# Supplementary Note: Sequence Changes in a Three-Helix Minibinder Against a Streptococcal DUF1492 Protein

## The target surface and the starting design

The surface covered by the binder is a helical face of a DUF1492 domain-containing protein from Streptococcus. It joins a greasy strip, centered on an alanine and a tyrosine, to a charged flank with two aspartates on one side and a lysine nearby. The binder is a 63-residue minibinder whose first two helices, and the loop between them, face this surface.

Target sequence: MNKMTIINRLKNLKTIDIEIMSKRQEIVSLRSKVLKSPQFTNMPKGTHFGNATEKLNLQIIDDTDRINKEIAELYSERQILIRAIDSLDNNLERNVIRLYYLNNYTWLEISRQLNWSIRQLQRFKDNGVAKLEKILVN

Starting binder sequence: SQEEEERESIHAVRIFAEMGELDTAIDFARRQLAKMRARGGNPRLIRELERLLREIERRRRAQ

All structures and outcomes described here were computed by a structure predictor, which judged each sequence change by how well it rated the modelled interface; nothing was measured, and real binding remains unknown.

In the starting model, binder residues I15, F16 and M19 on helix 1 covered target residues N68, I71, A72, Y75 and S76. Binder H11 hydrogen-bonded to target S76, and binder E8 formed a salt bridge with target K69. In the loop, binder E21 paired with target R24. On helix 2, binder F28 lay against target D65 and K69, while binder R31 and K35 formed salt bridges with the acidic pair, D62 and D65. Each mutant below is compared with the parent sequence, meaning the best design up to that point.

## I15N + R31L

The mutant carrying I15N and R31L scored far below the parent sequence, which was retained. Binder I15 had packed against target A72, Y75 and S76, and binder R31 had paired with target D65. The model found no reliable placement for the mutant. Probably a polar amide suited the greasy strip poorly and leucine could not replace arginine's charge, but the two effects cannot be separated.

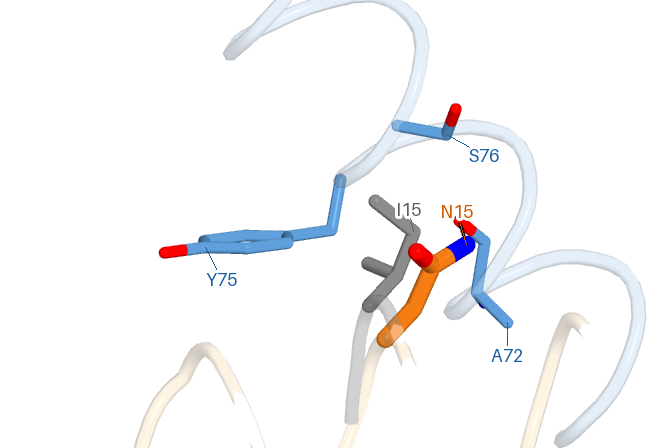
Close-up of I15N beside target residues A72, Y75 and S76, with the old side chain in gray, the new one in orange and the target's residues in blue. These views use one predicted model apiece and draw its polar contacts as dashes; the text goes by what most predictions agree on, which may be fewer bonds.

## E5D

Shortening the acid at binder position 5, near the start of helix 1, was computed to be unfavorable, and the parent sequence stayed in place. Both E5 and D5 made only marginal contact with target K69. Aspartate keeps the charge but has a shorter reach, which may matter; the contacts themselves do not explain the drop.

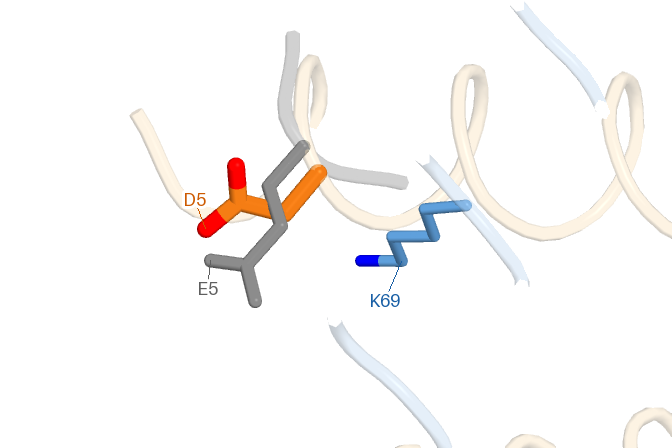
Close-up of E5D near target residue K69.

## E21R + K35Q

With E21R and K35Q together, the mutant was expected to be a much weaker binder, so neither mutation was carried forward. Binder E21 had formed a salt bridge with target R24, and binder K35 had bridged target D62 and D65. The mutant had no dependable predicted pose. A likely reason is charge: arginine would repel R24, and glutamine cannot form K35's salt bridges. The share of each mutation is unknown.

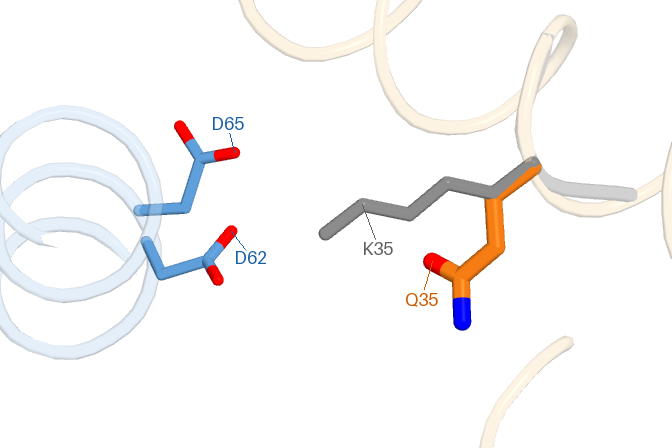
Close-up of K35Q, laid onto the earlier design's pose, beside target residues D62 and D65.

## I15S

Predicted binding was reduced by I15S, and isoleucine was kept. S15 still touched target A72 but no longer packed on Y75 or S76. Neighboring binder residues gained contacts: F16 with Y75, M19 with Q79, and E21 through a hydrogen bond to Y75. These did not offset the change, perhaps because serine is too small and polar to fill isoleucine's place.

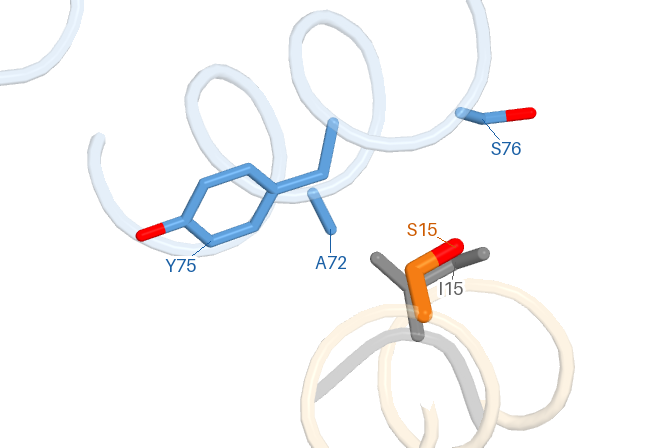
Close-up of I15S beside target residues A72, Y75 and S76.

## M19E + E55R

The mutant with M19E and E55R scored above the parent sequence and replaced it. At the end of helix 1, binder M19 had packed on target Y75. E19 kept that contact and added a salt bridge with R78 and a hydrogen bond to Q79. Binder F16 and E21 also gained contacts with Y75. Glutamate's charge suits a site beside an arginine, a plausible source of the gain. Position 55, on helix 3, had no steady target contact before or after, yet its contribution was not tested separately.

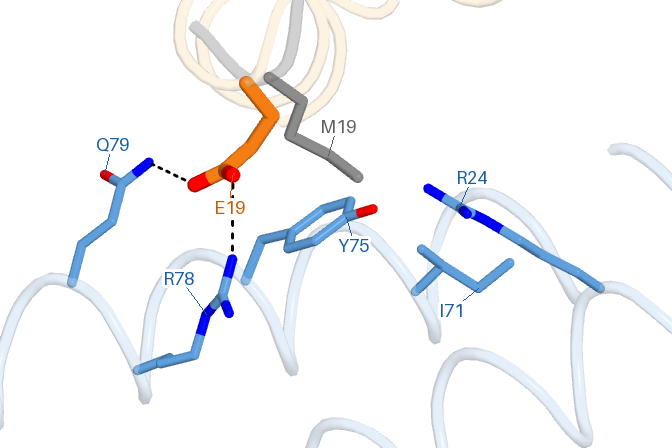
Close-up of M19E among target residues R24, I71, Y75, R78 and Q79.

## E19Y + E21Q

Combining E19Y with E21Q made the mutant much less likely to bind, by the model, and the parent sequence was unchanged. Binder E19 had engaged target Y75, R78 and Q79, while binder E21 had held R24 by a salt bridge and also contacted Y75. No trustworthy pose was obtained for the mutant. Both mutations removed a negative charge near target arginines, which may account for the loss, though the pair does not show which mattered more.

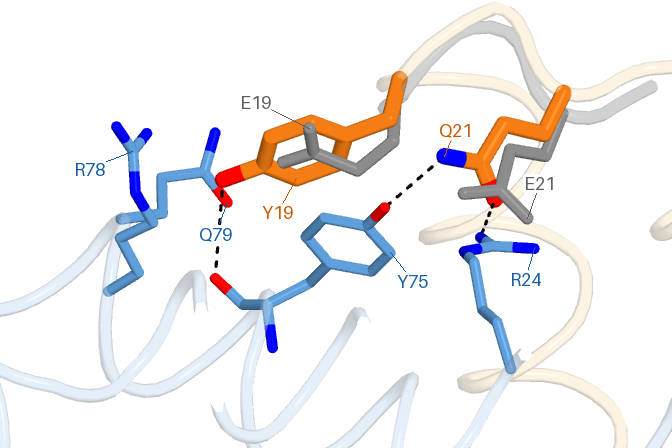
Close-up of E19Y and E21Q beside target residues R24, Y75, R78 and Q79.

## E8S

E8S was computed to be favorable, and S8 entered the parent sequence. Binder E8 had bridged target K69 in the starting model, but in the current parent it no longer made a steady contact. S8, on the same helix 1 site, formed a hydrogen bond to K69. A small polar side chain may sit more easily here than a longer acid.

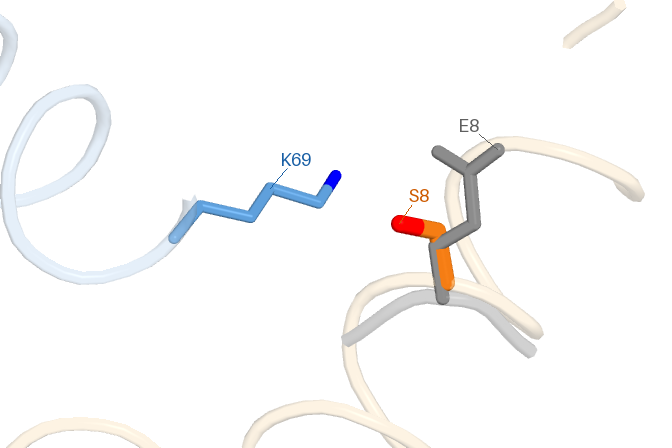
Close-up of E8S beside target residue K69.

## Q32S

On helix 2, Q32S scored below the parent sequence and was dropped. Binder Q32 had hydrogen-bonded to target D65; S32 had no steady target contact. Serine is also polar, so its shorter length is the likelier reason for the lost bond.

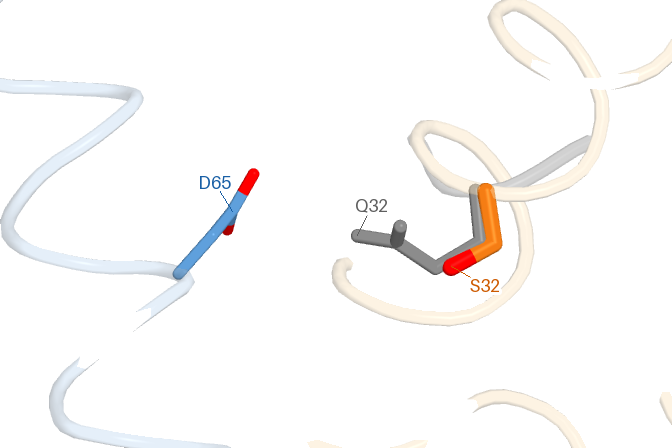
Close-up of Q32S beside target residue D65.

## S8D

Predicted binding was greatly reduced by S8D, and S8 was kept. The new aspartate made no steady contact with target K69, despite its opposite charge, and S8's hydrogen bond was lost. Binder E5 formed a salt bridge with K69 instead. One possible reason is that another acid adds repulsion to a helix start already rich in glutamate, but the contacts alone do not account for so large a fall.

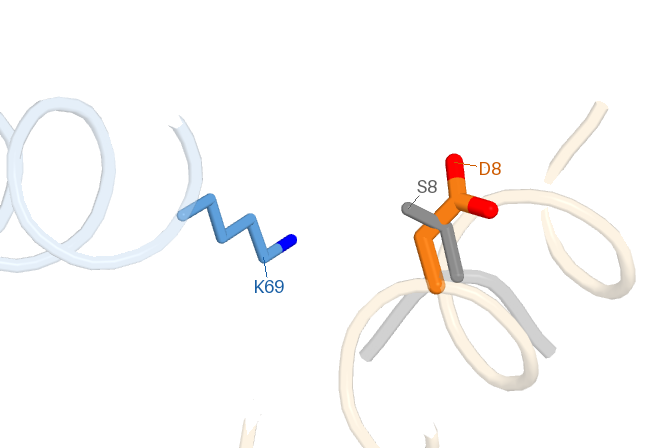
Close-up of S8D beside target residue K69.

## S8F

The bulky aromatic mutation S8F was expected to give a far weaker binder, leaving the parent sequence as before. F8 packed on target K69 and E73, but the hydrogen bond to K69 was gone and binder I15 lost its contact with A72. Phenylalanine's size and greasiness probably fit poorly between two charged residues.

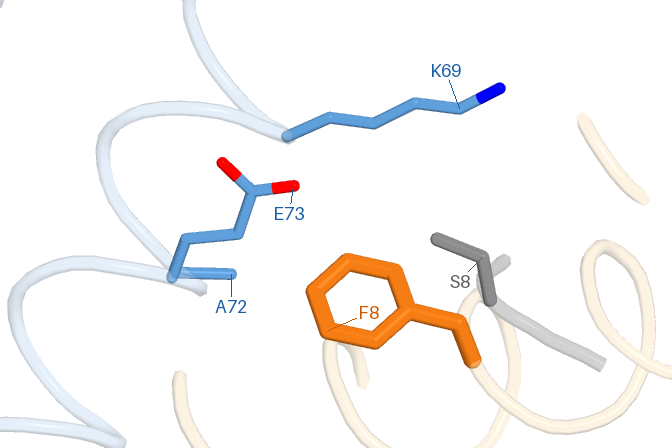
Close-up of S8F beside target residues K69, A72 and E73.

## Q32H

Q32H scored far below the parent sequence, so Q32 remained. H32 preserved the hydrogen bond to target D65 and also packed on it. Elsewhere, however, binder H11 lost its bond to S76, R31 no longer packed on D65, and K35 lost its salt bridge with D65. The bulkier ring may have crowded the other residues that share this aspartate.

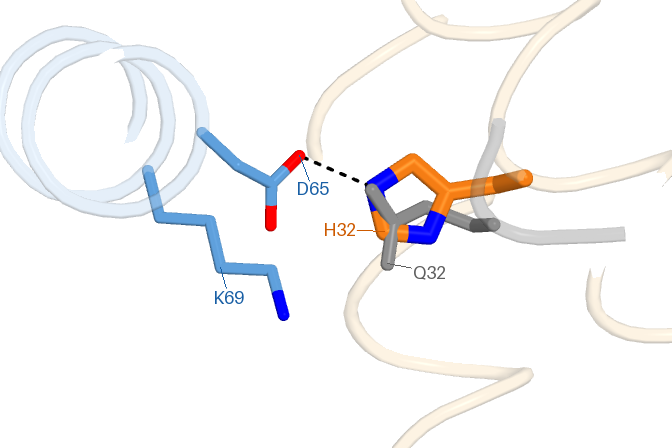
Close-up of Q32H beside target residues D65 and K69.

## E19Y

Tested alone, E19Y was computed to be unfavorable, and E19 was retained. In the current parent, binder E19 packed on target Y75 and hydrogen-bonded to Q79. Y19 still packed on Y75 and formed a hydrogen bond to its backbone, but the bond to Q79 was lost. Aromatic contact with Y75 seemingly did not compensate for the missing acid.

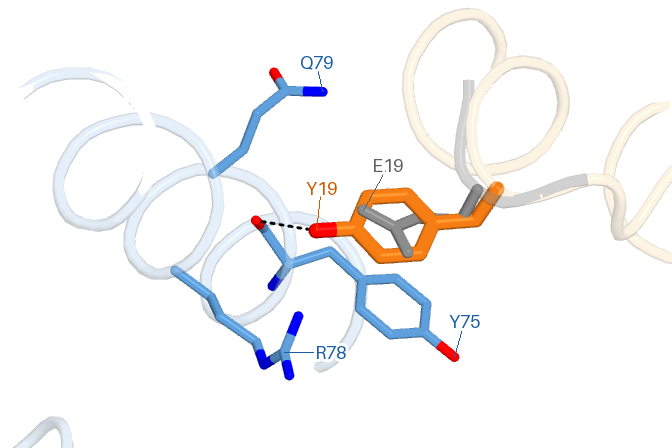
Close-up of E19Y beside target residues Y75, R78 and Q79.

## I15H

The mutant I15H was much less likely to bind, by the model, and was not carried forward. Binder I15 had packed on target A72, Y75 and S76, whereas H15 came without a reliable pose. Histidine is more polar than isoleucine and ring-shaped, a probable mismatch for this greasy patch.

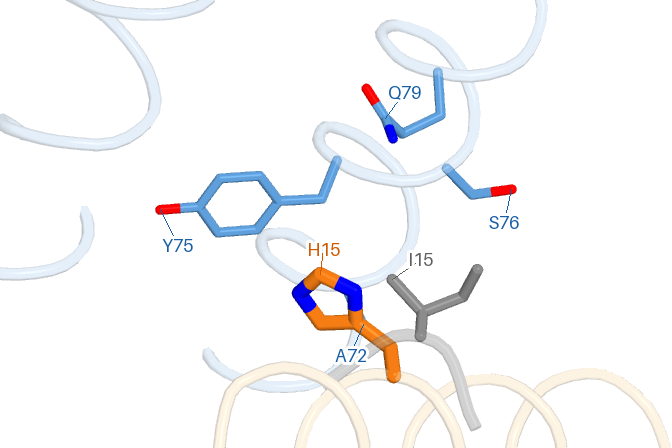
Close-up of I15H beside target residues A72, Y75, S76 and Q79.

## I15L

Even the conservative mutation I15L led to a large drop in predicted binding, and isoleucine stayed. L15 packed on target A72 and S76 but not on Y75, and binder H11 lost its hydrogen bond to S76. Leucine is equally greasy, so the difference may lie in its shape, which branches farther from the helix.

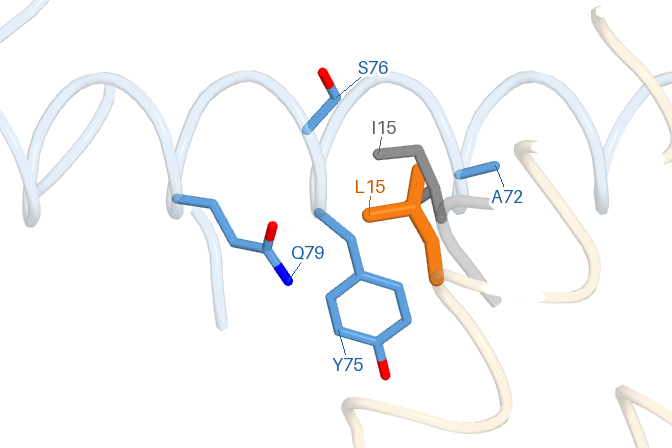
Close-up of I15L beside target residues A72, Y75, S76 and Q79.

## E19Q

E19Q was expected to be a weaker binder than the parent sequence, which kept its glutamate. Q19 packed on target Y75 but lost the hydrogen bond to Q79. Binder H11 also lost its bond to S76, while R31 gained a contact with I61. As glutamine nearly matches glutamate in size, the missing negative charge is a reasonable explanation.

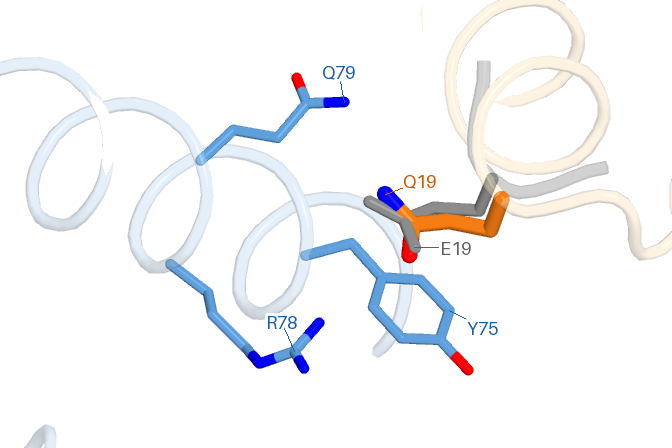
Close-up of E19Q beside target residues Y75, R78 and Q79.

## V13A

V13A scored above the parent sequence and was carried forward. Neither V13 nor A13, on helix 1, made a steady target contact, so the interface does not explain the gain. Alanine favors helices more than valine does, which may have helped the binder's own fold.

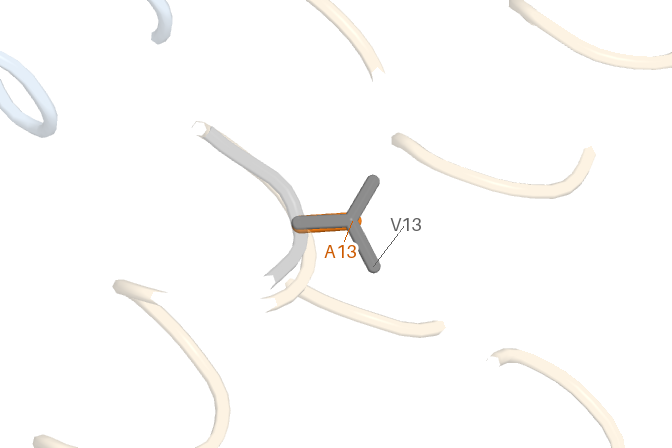
Close-up of V13A, with no target residue close enough to be drawn.

## F16H

For F16H, predicted binding was essentially unchanged, and F16 was kept. Binder F16 had packed on target N68, I71, A72 and Y75. H16 touched only N68 and I71 but added a hydrogen bond to the backbone of N68; binder F28 lost its contact with N68. The new polar contact may roughly have balanced the lost packing.

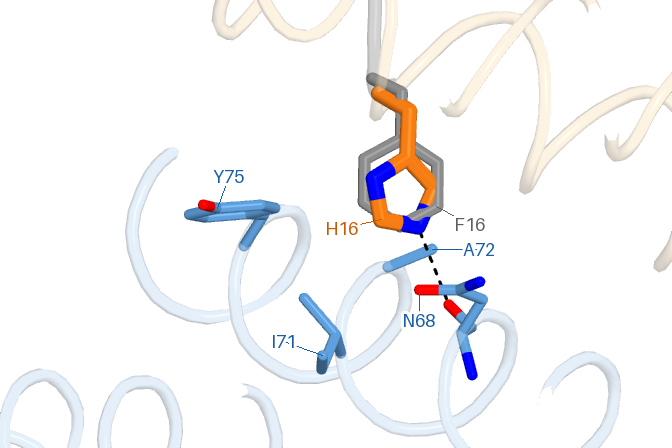
Close-up of F16H beside target residues N68, I71, A72 and Y75.

## The final design

The overall best was the V13A mutant, which combined E8S, V13A, M19E and E55R. It scored far above the starting design.

Final binder sequence: SQEEEERSSIHAARIFAEEGELDTAIDFARRQLAKMRARGGNPRLIRELERLLRRIERRRRAQ

In its model, binder S9, rather than S8, hydrogen-bonded to target K69, so the exact partner at this site is uncertain. The contacts of I15, F16, E19 and E21 with Y75 remained, as did those of R31, Q32 and K35 with D65.

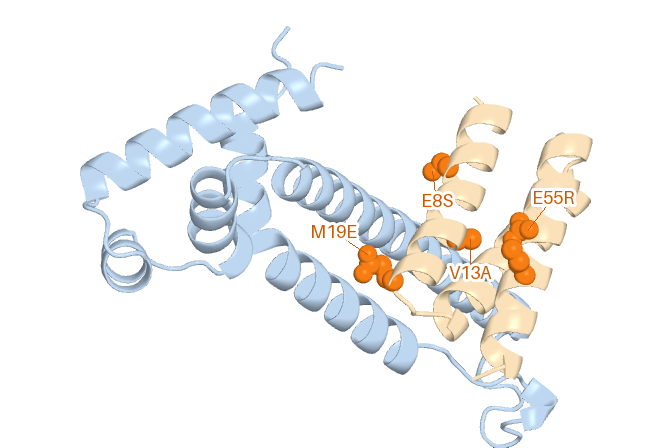
The whole final complex, with the target in pale blue, the binder in pale orange and the side chains that differ from the start as orange spheres.

## What this target wants from a binder

The predictions favored isoleucine at binder position 15, against target A72, Y75 and S76; asparagine (tested with R31L), serine, histidine and leucine all fared worse. Position 16 tolerated either phenylalanine or histidine. At position 19, glutamate was favored near R78 and Q79 over tyrosine or glutamine, while its advantage over methionine was seen only alongside E55R.

Near K69, position 8 favored small, polar serine over either acid or phenylalanine. Facing D65, position 32 favored glutamine, with serine seemingly too short and histidine possibly too bulky. The models also support an acid at position 21 for R24 and basic residues at 31 and 35 for D62 and D65, although these three were changed only in pairs.

What the predictions advise against is polar or reshaped side chains at position 15, extra acid or bulk at position 8, and loss of charge at position 19. The benefit of V13A is a reminder that a residue without target contact can still affect the predicted result.